# A minibinder for an ArsR-type helix-turn-helix protein

The binder covered a largely hydrophobic surface where an early helix of the target met its C-terminal stretch, with charged side chains around the rim. The target was an HTH ArsR-type domain-containing protein from Actinomycetes, and the binder had 63 residues, with two helices joined by a loop.

Target: MQFQSPEEYKVEVFRALGDPIRLDIMSRMIHSEEVACTDLERILPVSKSTISYHIKVLSGAGLVHVRKEGRNYFYRARRDIIDEHLPGLQDLIDAPR

Starting binder: SSMTREEQIAWLKKIYRFKRLGFELLERVYSSGKLSDEEAEELGEFIEFVIANALEKFRRAAQ

Folding the sequences together gives this model.
């Protein structure tokens, strides 16, 4: 495991959010307490495997918690992590559509 | 319905405060020698992308 400074970690968060699909995913999670994988599959114009890839990137940056219940996947935004490291970001993502 | 003037000012302040924090981060990490020129440019592009998205949402909400 590689040591990262708090600033290097913030760089990873920006990289994780520098994609239109991932930013849309985060916006939906912030508006809802929990989002099912099947909900994202219905809404987003990408395959299930592409969604899984994007979730992996977000989870790897610590922005998303993944809960598995049987065959079903549920995603939550890690609001505590976002507020700690990038104060103000949640408000920007939570803006009305 | 449209945002009030006070709400518009508050939103713009949040957006530009976040922009400032992002570029302060970029400056510190780049000046420390931990980023190549290409990585610094990429990080700057990521920061601008996040800010541009927030400004777009603000413009739509203000209509």
């Amino acid at each position: 495991m590689q040591f990262q400074s708090p600033e290097e970690y913030k760089v990873e968060v920006f990289r994780a959010l520098g994609d239109p699909i991932r930013l849309d995913i985060m916006s939906r999670m912030i508006h809802s307490e929990e989002v099912a994988c099947t909900d994202l599959e219905r809404i987003l114009p990408v395959s299930k495997s592409t969604i899984s890839y994007h979730i992996k990137v977000l989870s790897g940056a610590g922005l998303v918690h993944v809960r598995k219940e049987g065959r079903n996947y549920f995603y939550r935004a890690r609001r505590d992590i976002i507020d700690e490291h990038l104060p103000g970001l949640q408000d920007l993502i939570d803006a009305p559509r | 319905s449209s945002m009030t003037r006070e709400e518009q000012i508050a939103w713009l302040k949040k957006i530009y405060r976040f922009k400032r924090l992002g570029f302060e981060l970029l400056e510190r990490v780049y000046s420390s020698g931990k980023l190549s020129d290409e990585e610094a440019e990429e990080l700057g592009e990521f920061i601008e992308f996040v800010i541009a998205n927030a400004l777009e949402k603000f413009r739509r909400a203000a209509q």

All structures and binding effects described here were computed, and none was measured. Each trial made replacements in the running best, initially the starting binder.

## Trial 1: I15K and F49Y

Binder Ile15, in the first helix, rested on target Leu92, and Phe49, in the second, on target Pro20. When I15K and F49Y were modeled, the complex was destabilized. No reliable pose emerged. A charge beside leucine was a plausible cause, though neither replacement was isolated.

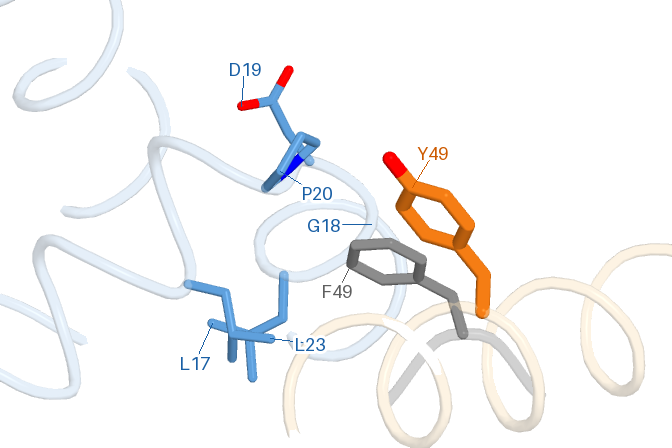
F49Y near target Gly18, Asp19 and Pro20, with the old side chain gray, the new one orange and target residues blue. Each close-up shows one of several predicted models, with close polar atoms joined by dashes; the description keeps to bonds found in a majority of the models.

## Trial 2: K14Y

Binder Lys14, in the first helix, formed a salt bridge with target Asp91. Relative to the running best, K14Y weakened the predicted association. The binder's placement became uncertain, perhaps because tyrosine could not supply the complementary charge.

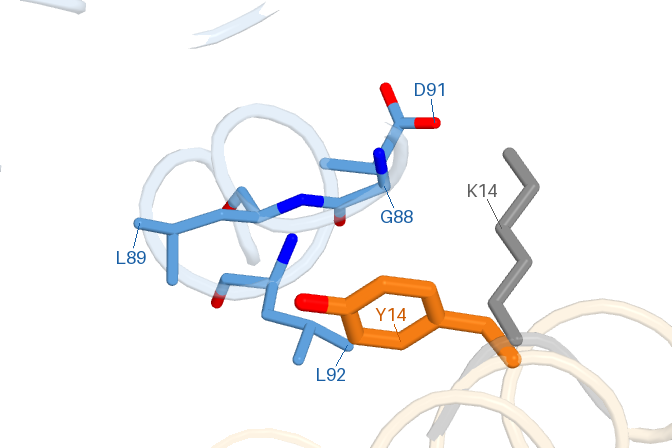
K14Y, laid onto the earlier pose, near target Asp91 and Leu92.

## Trial 3: L35H

Binder Leu35, in the loop, grazed target Arg15. The L35H variant was predicted to bind more strongly than the running best, and was kept. Histidine made no lasting contact, while binder Val50 gained one with target Leu17, so any benefit was probably indirect.

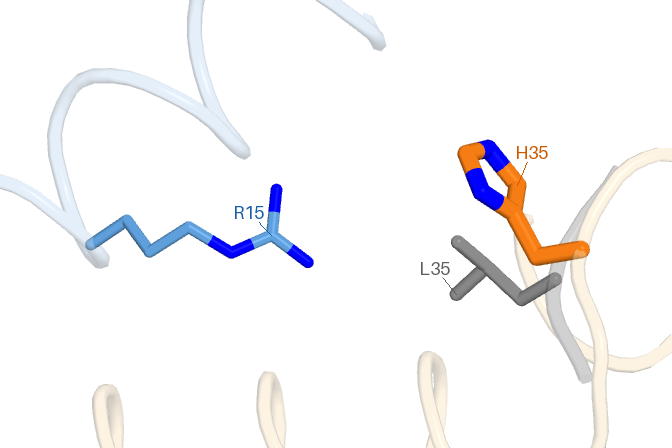
L35H near target Arg15.

## Trial 4: R28E, F49M and F58E

Binder Arg28 paired with target Glu7, Phe49 covered target Gly18 through Pro20 and Leu23, and Phe58 brushed target Pro96. The binder bearing R28E, F49M and F58E was predicted to stick far worse than the running best. It had no dependable pose. Facing Glu7 with another acid may have contributed, as may losing two aromatic rings.

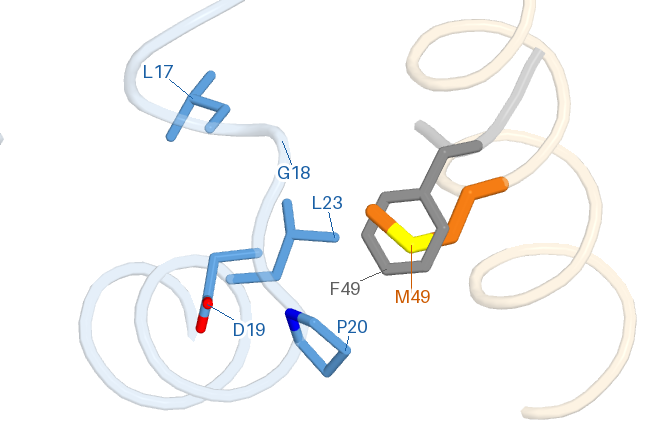
F49M near target Gly18, Asp19, Pro20 and Leu23.

## Trial 5: L43V, F46V and I51T

Along the binder's second helix, Leu43 touched target Val11 and Phe14, Phe46 touched target Phe14 and Arg15, and Ile51 skimmed target Leu92. With L43V, F46V and I51T, the complex was expected to be less stable. Its geometry was unresolved. Valine and threonine favor helices only weakly, which may have mattered.

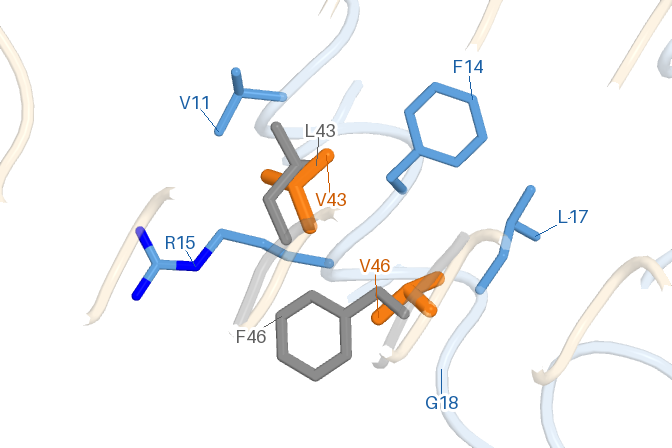
F46V and L43V near target Val11, Phe14 and Arg15.

## Trial 6: L25I, A54W and K57T

Binder Leu25 lay against target Glu7, Lys10, Val11 and Phe14, Ala54 met target Leu92, and Lys57 hydrogen-bonded to the backbone of target Ile93. In predicted binding, L25I with A54W and K57T was a large step backward. No convincing pose remained. Tryptophan may have overfilled alanine's space, and threonine probably lacked lysine's reach.

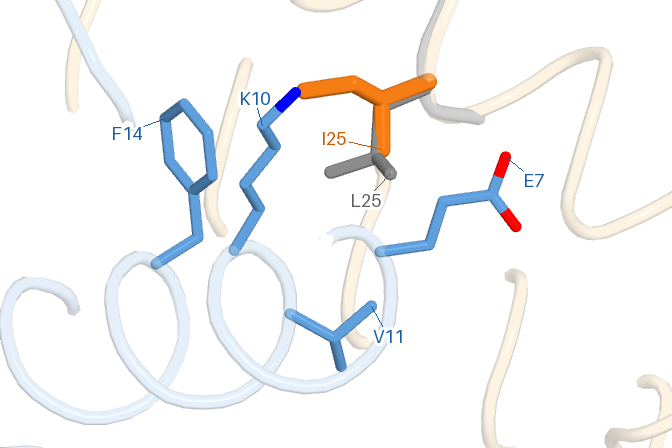
L25I, laid onto the earlier pose, near target Glu7, Lys10, Val11 and Phe14.

## Trial 7: W11Y, L43M and F46Q

Binder Trp11 leaned on target Asp91, Leu92 and Pro96, while Leu43 and Phe46 shared target Phe14. When W11Y, L43M and F46Q were modeled, stability was essentially unaffected, and the running best stayed. Tyr11 and Gln46 hydrogen-bonded to the backbones of target Leu92 and Arg15, respectively, while Met43 retained only target Val11. The new bonds may have offset lost packing.

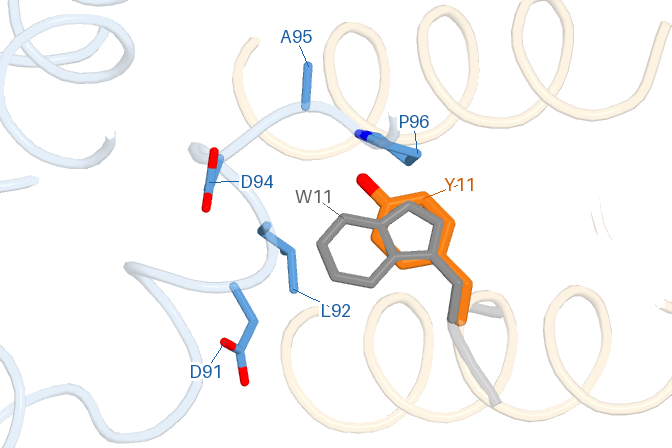
W11Y near target Asp91, Leu92 and Pro96.

## Trial 8: I15R

Binder Ile15 made a hydrophobic contact with target Leu92. Relative to the running best, I15R greatly weakened the predicted association. The binder could not be placed reliably. Together with the earlier lysine variant, this suggested that the site tolerated positive charge poorly.

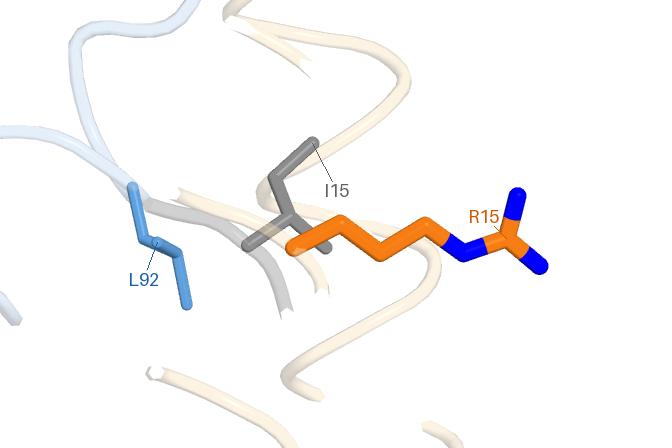
I15R, laid onto the earlier pose, near target Leu92.

## Trial 9: L21W, F46N and F49I

Binder Leu21, in the first helix, scarcely reached target Leu86. Phe46 lay on target Phe14 and Arg15, and Phe49 on the target's Gly18 loop and Leu23. The variant with L21W, F46N and F49I was predicted to bind far more strongly, and became the running best.

Trp21 spanned target Lys10, Phe14, Leu86 and Pro87. Asn46 sat against target Phe14 and Gly18, and Ile49 against Gly18, while binder Trp11 left target Asp91 and Leu92. The broad indole plausibly filled an underused hydrophobic patch, but the smaller side chains could also have allowed closer seating.

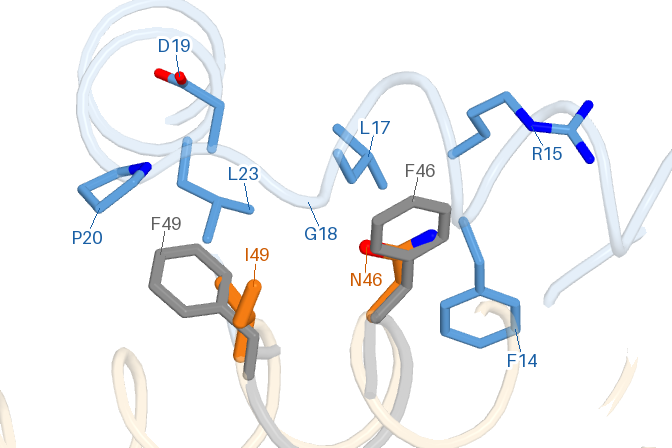
F49I and F46N near target Phe14, Arg15, Gly18 and Pro20.

## Trial 10: K14A, I15V and I49Q

Binder Lys14, Ile15 and Ile49 touched target Asp91, Leu92 and Gly18, respectively. The binder bearing K14A, I15V and I49Q was predicted to stick much worse than the running best. All three contacts survived, and Gln49 also reached target Pro20. The lost charge and reduced hydrophobic bulk may have mattered more than simply remaining in contact.

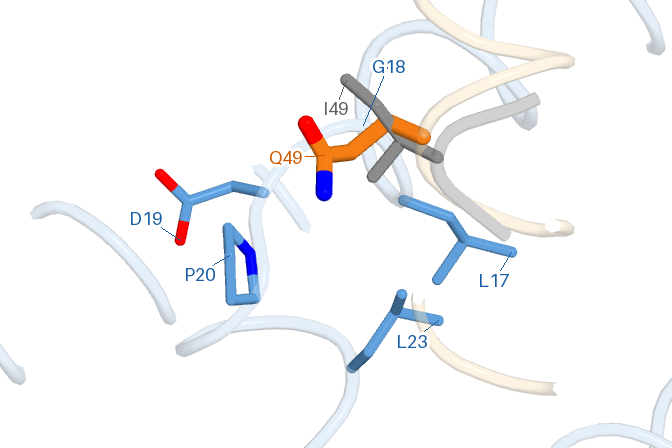
I49Q near target Gly18 and Pro20.

## Trial 11: N46E, I47V and I51L

Binder Asn46 and Ile47 both met target Phe14, and Ile51 lay just within reach of target Leu92. With N46E, I47V and I51L, the complex was expected to be much less stable. Glu46 gained a salt bridge to target Arg15, but it and binder Leu43 both left Phe14, and binder Lys57 lost its bond to target Ile93. An exposed ion pair apparently could not compensate.

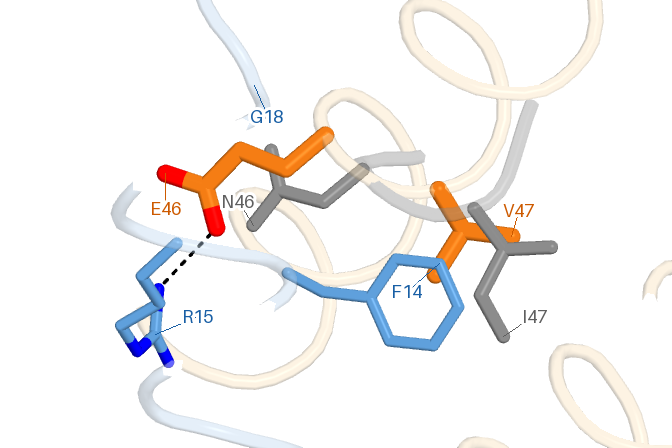
N46E and I47V near target Phe14, Arg15 and Gly18.

## Trial 12: F18Q

Binder Phe18, in the first helix, nestled among target Phe14, Gly88, Leu89 and Leu92. In predicted binding, F18Q was neither a gain nor a loss, and was not kept. Gln18 held on to Leu92 and hydrogen-bonded to the backbone of target Pro87, while binder Trp21 lost much of its packing. The bond may have compensated, but the contacts did not fully explain this tolerance.

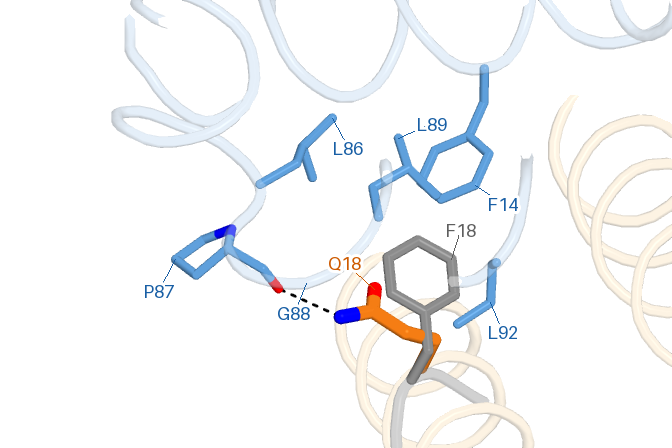
F18Q near target Phe14, Pro87 and Leu92.

## Trial 13: S32Q, I47Y and A61N

Binder Ile47 pressed on target Phe14, while Ser32 and Ala61 only skirted target Glu7 and Pro96, respectively. When S32Q, I47Y and A61N were modeled, the complex was strongly destabilized. Asn61 hydrogen-bonded to the Pro96 backbone and Tyr47 stayed on Phe14, but binder Ile15 lost target Leu92. The bulkier tyrosine may have shifted the helices.

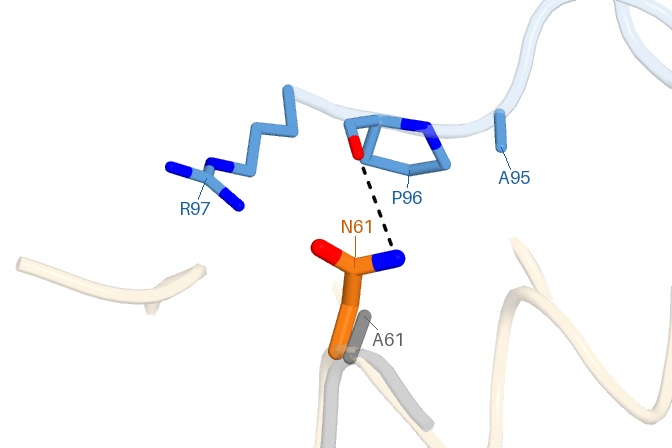
A61N near target Ala95, Pro96 and Arg97.

## Trial 14: F18M, I47V and A54Y

Binder Phe18 and Ile47 shared target Phe14, and Phe18 and Ala54 shared target Leu92. Relative to the running best, F18M with I47V and A54Y sharply weakened the predicted association. Met18 and Val47 kept their partners. Tyr54 extended to target Ile93, whose bond to binder Lys57 disappeared. Crowding at position 54 was plausible, though I47V had also appeared in an earlier large loss.

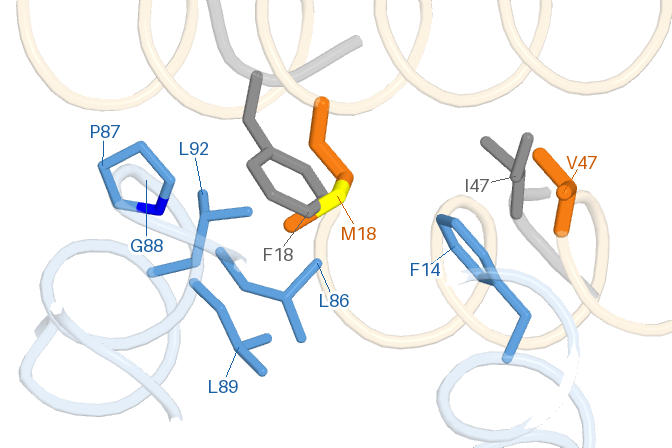
F18M and I47V near target Phe14, Leu89 and Leu92.

## Trial 15: W11R and H35L

Binder Trp11 now lay on target Ala95 and Pro96, and His35 brushed target Glu7 and Glu8. The variant with W11R and H35L was predicted to bind more strongly, and became the running best, restoring the original loop leucine. Arg11 only grazed target Asp91, and Leu35 target Val11. Elsewhere, binder Phe18 gained target Leu86 and binder Val29 gained Val11. Subtle reseating or attraction to Asp91 might have helped, but the direct contacts explained little.

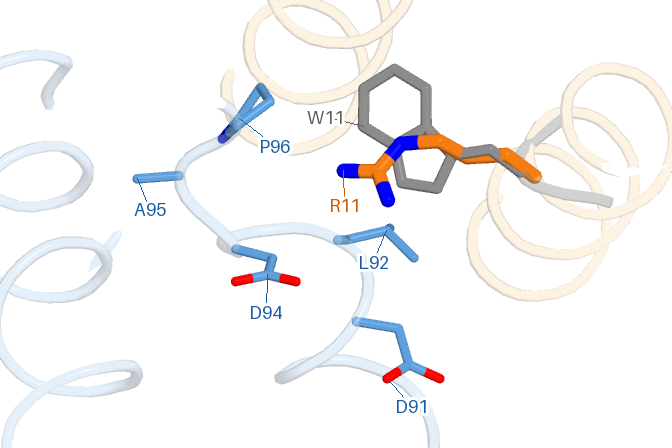
W11R near target Asp91, Ala95 and Pro96.

## Trial 16: F18W and V29Y

Binder Phe18 sat between target Phe14 and the Leu86 to Leu92 stretch, and Val29 touched target Glu7 and Val11. The binder bearing F18W and V29Y was predicted to stick worse than the running best. Trp18 kept the same neighbors and Tyr29 hydrogen-bonded to the backbone of target Glu8. However, binder Trp21 lost Leu86, Leu25 lost Phe14, and Glu42 lost its salt bridge to target Arg15, suggesting that added bulk displaced existing contacts.

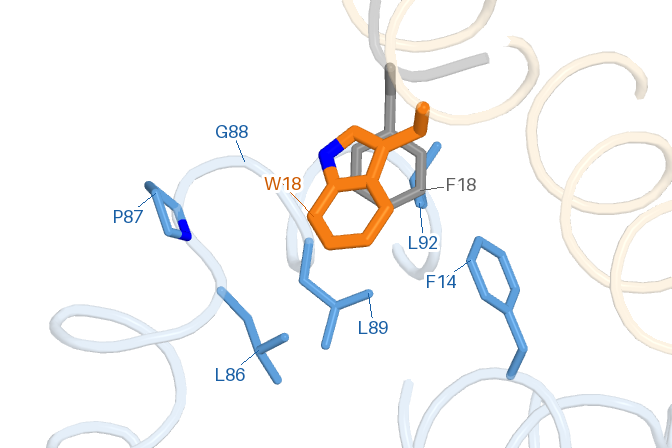
F18W near target Phe14, Leu86, Leu89 and Leu92.

## Trial 17: A61V

Binder Ala61, near the second helix's end, made glancing contact with target Pro96. With A61V, the complex was expected to be about as stable as before, so alanine stayed. Valine packed more fully on Pro96, but this peripheral contact apparently counted for little.

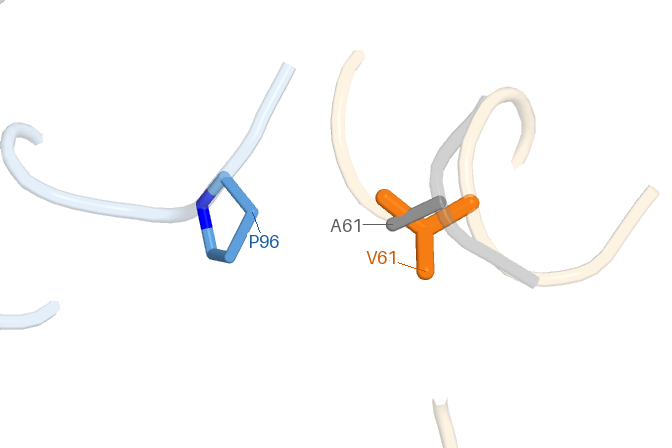
A61V near target Pro96.

## Trial 18: V50A

Binder Val50, midway along the second helix, contacted target Phe14, Leu17 and Leu23. In predicted binding, V50A was a step backward from the running best. Alanine retained only a faint contact with Leu23, so removing two methyl groups probably left a hydrophobic hollow unfilled.

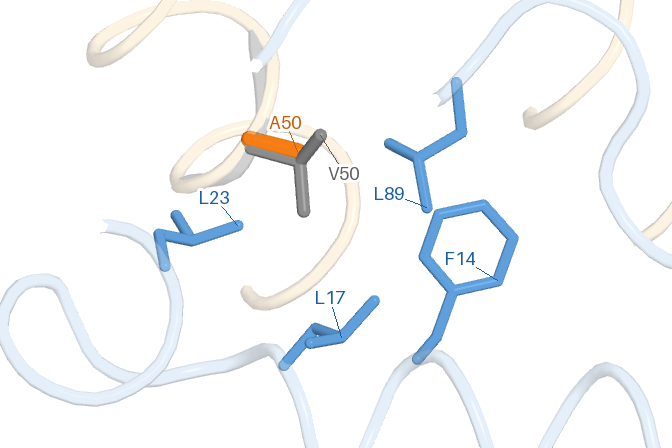
V50A near target Phe14, Leu17 and Leu23.

## Trial 19: K34G

Binder Lys34, in the loop, lightly touched target Ser5, Glu7 and Glu8. When K34G was modeled, stability was essentially unaffected, and lysine was retained. Glycine made no persistent contact and binder Val29 lost Glu7, suggesting that these rim contacts contributed little.

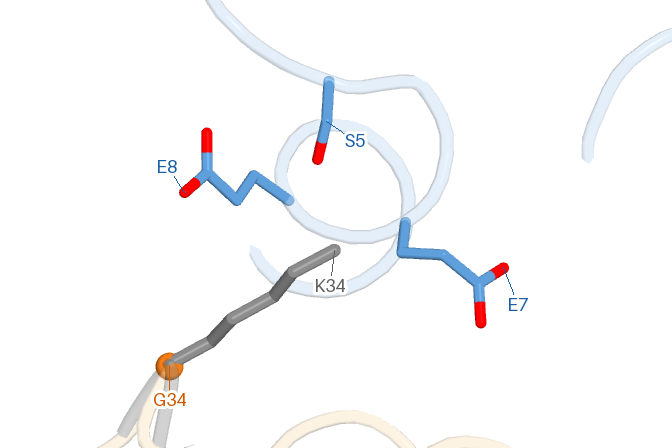
K34G near target Ser5, Glu7 and Glu8.

## The final design

The overall best came from trial 15 and differed from the start by W11R, L21W, F46N and F49I. It was predicted to bind far better than the starting binder, with a confidently modeled interface.

Final binder: SSMTREEQIARLKKIYRFKRWGFELLERVYSSGKLSDEEAEELGENIEIVIANALEKFRRAAQ

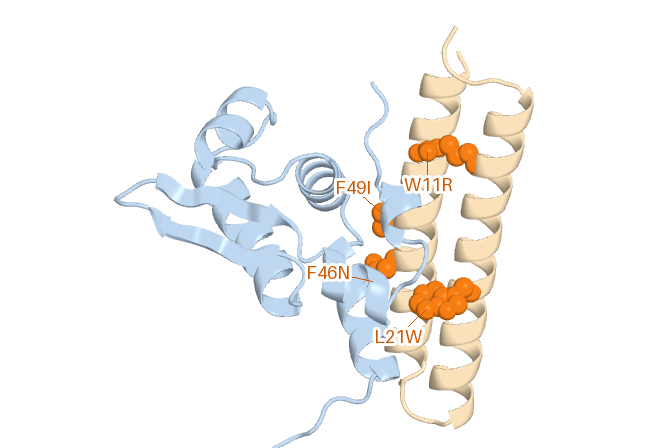
The whole final complex, with the target pale blue, the binder pale orange and side chains that differ from the start as orange spheres.

## What the predictions favored for this target

The predictions favored well-fitted hydrophobic coverage of target Phe14 and Leu92. Binder Phe18, Trp21, Leu25, Leu43, Ile47 and Val50 surrounded Phe14, while Ile15 and Ala54 joined Phe18 on Leu92. Single replacements supported an uncharged, hydrophobic residue at binder position 15 and more bulk than alanine at 50, whereas position 18 tolerated glutamine. The largest gain combined tryptophan at 21 with asparagine at 46 and isoleucine at 49, beside target Gly18.

At the rim, the favored design paired binder Lys14 with target Asp91, Arg28 with target Glu7, and Glu42 with target Arg15, while Lys57 bonded to target Ser27 and the Ile93 backbone. Of these, only Lys14 was tested alone.

The clearest things to avoid were positive charge at binder position 15, tyrosine at 14 and alanine at 50. Large aromatics at 54 and replacements of Ile47 were also suspect, although they appeared only in combinations. Extra peripheral contacts offered little predicted benefit, and new hydrogen bonds or salt bridges did not rescue variants that lost central packing.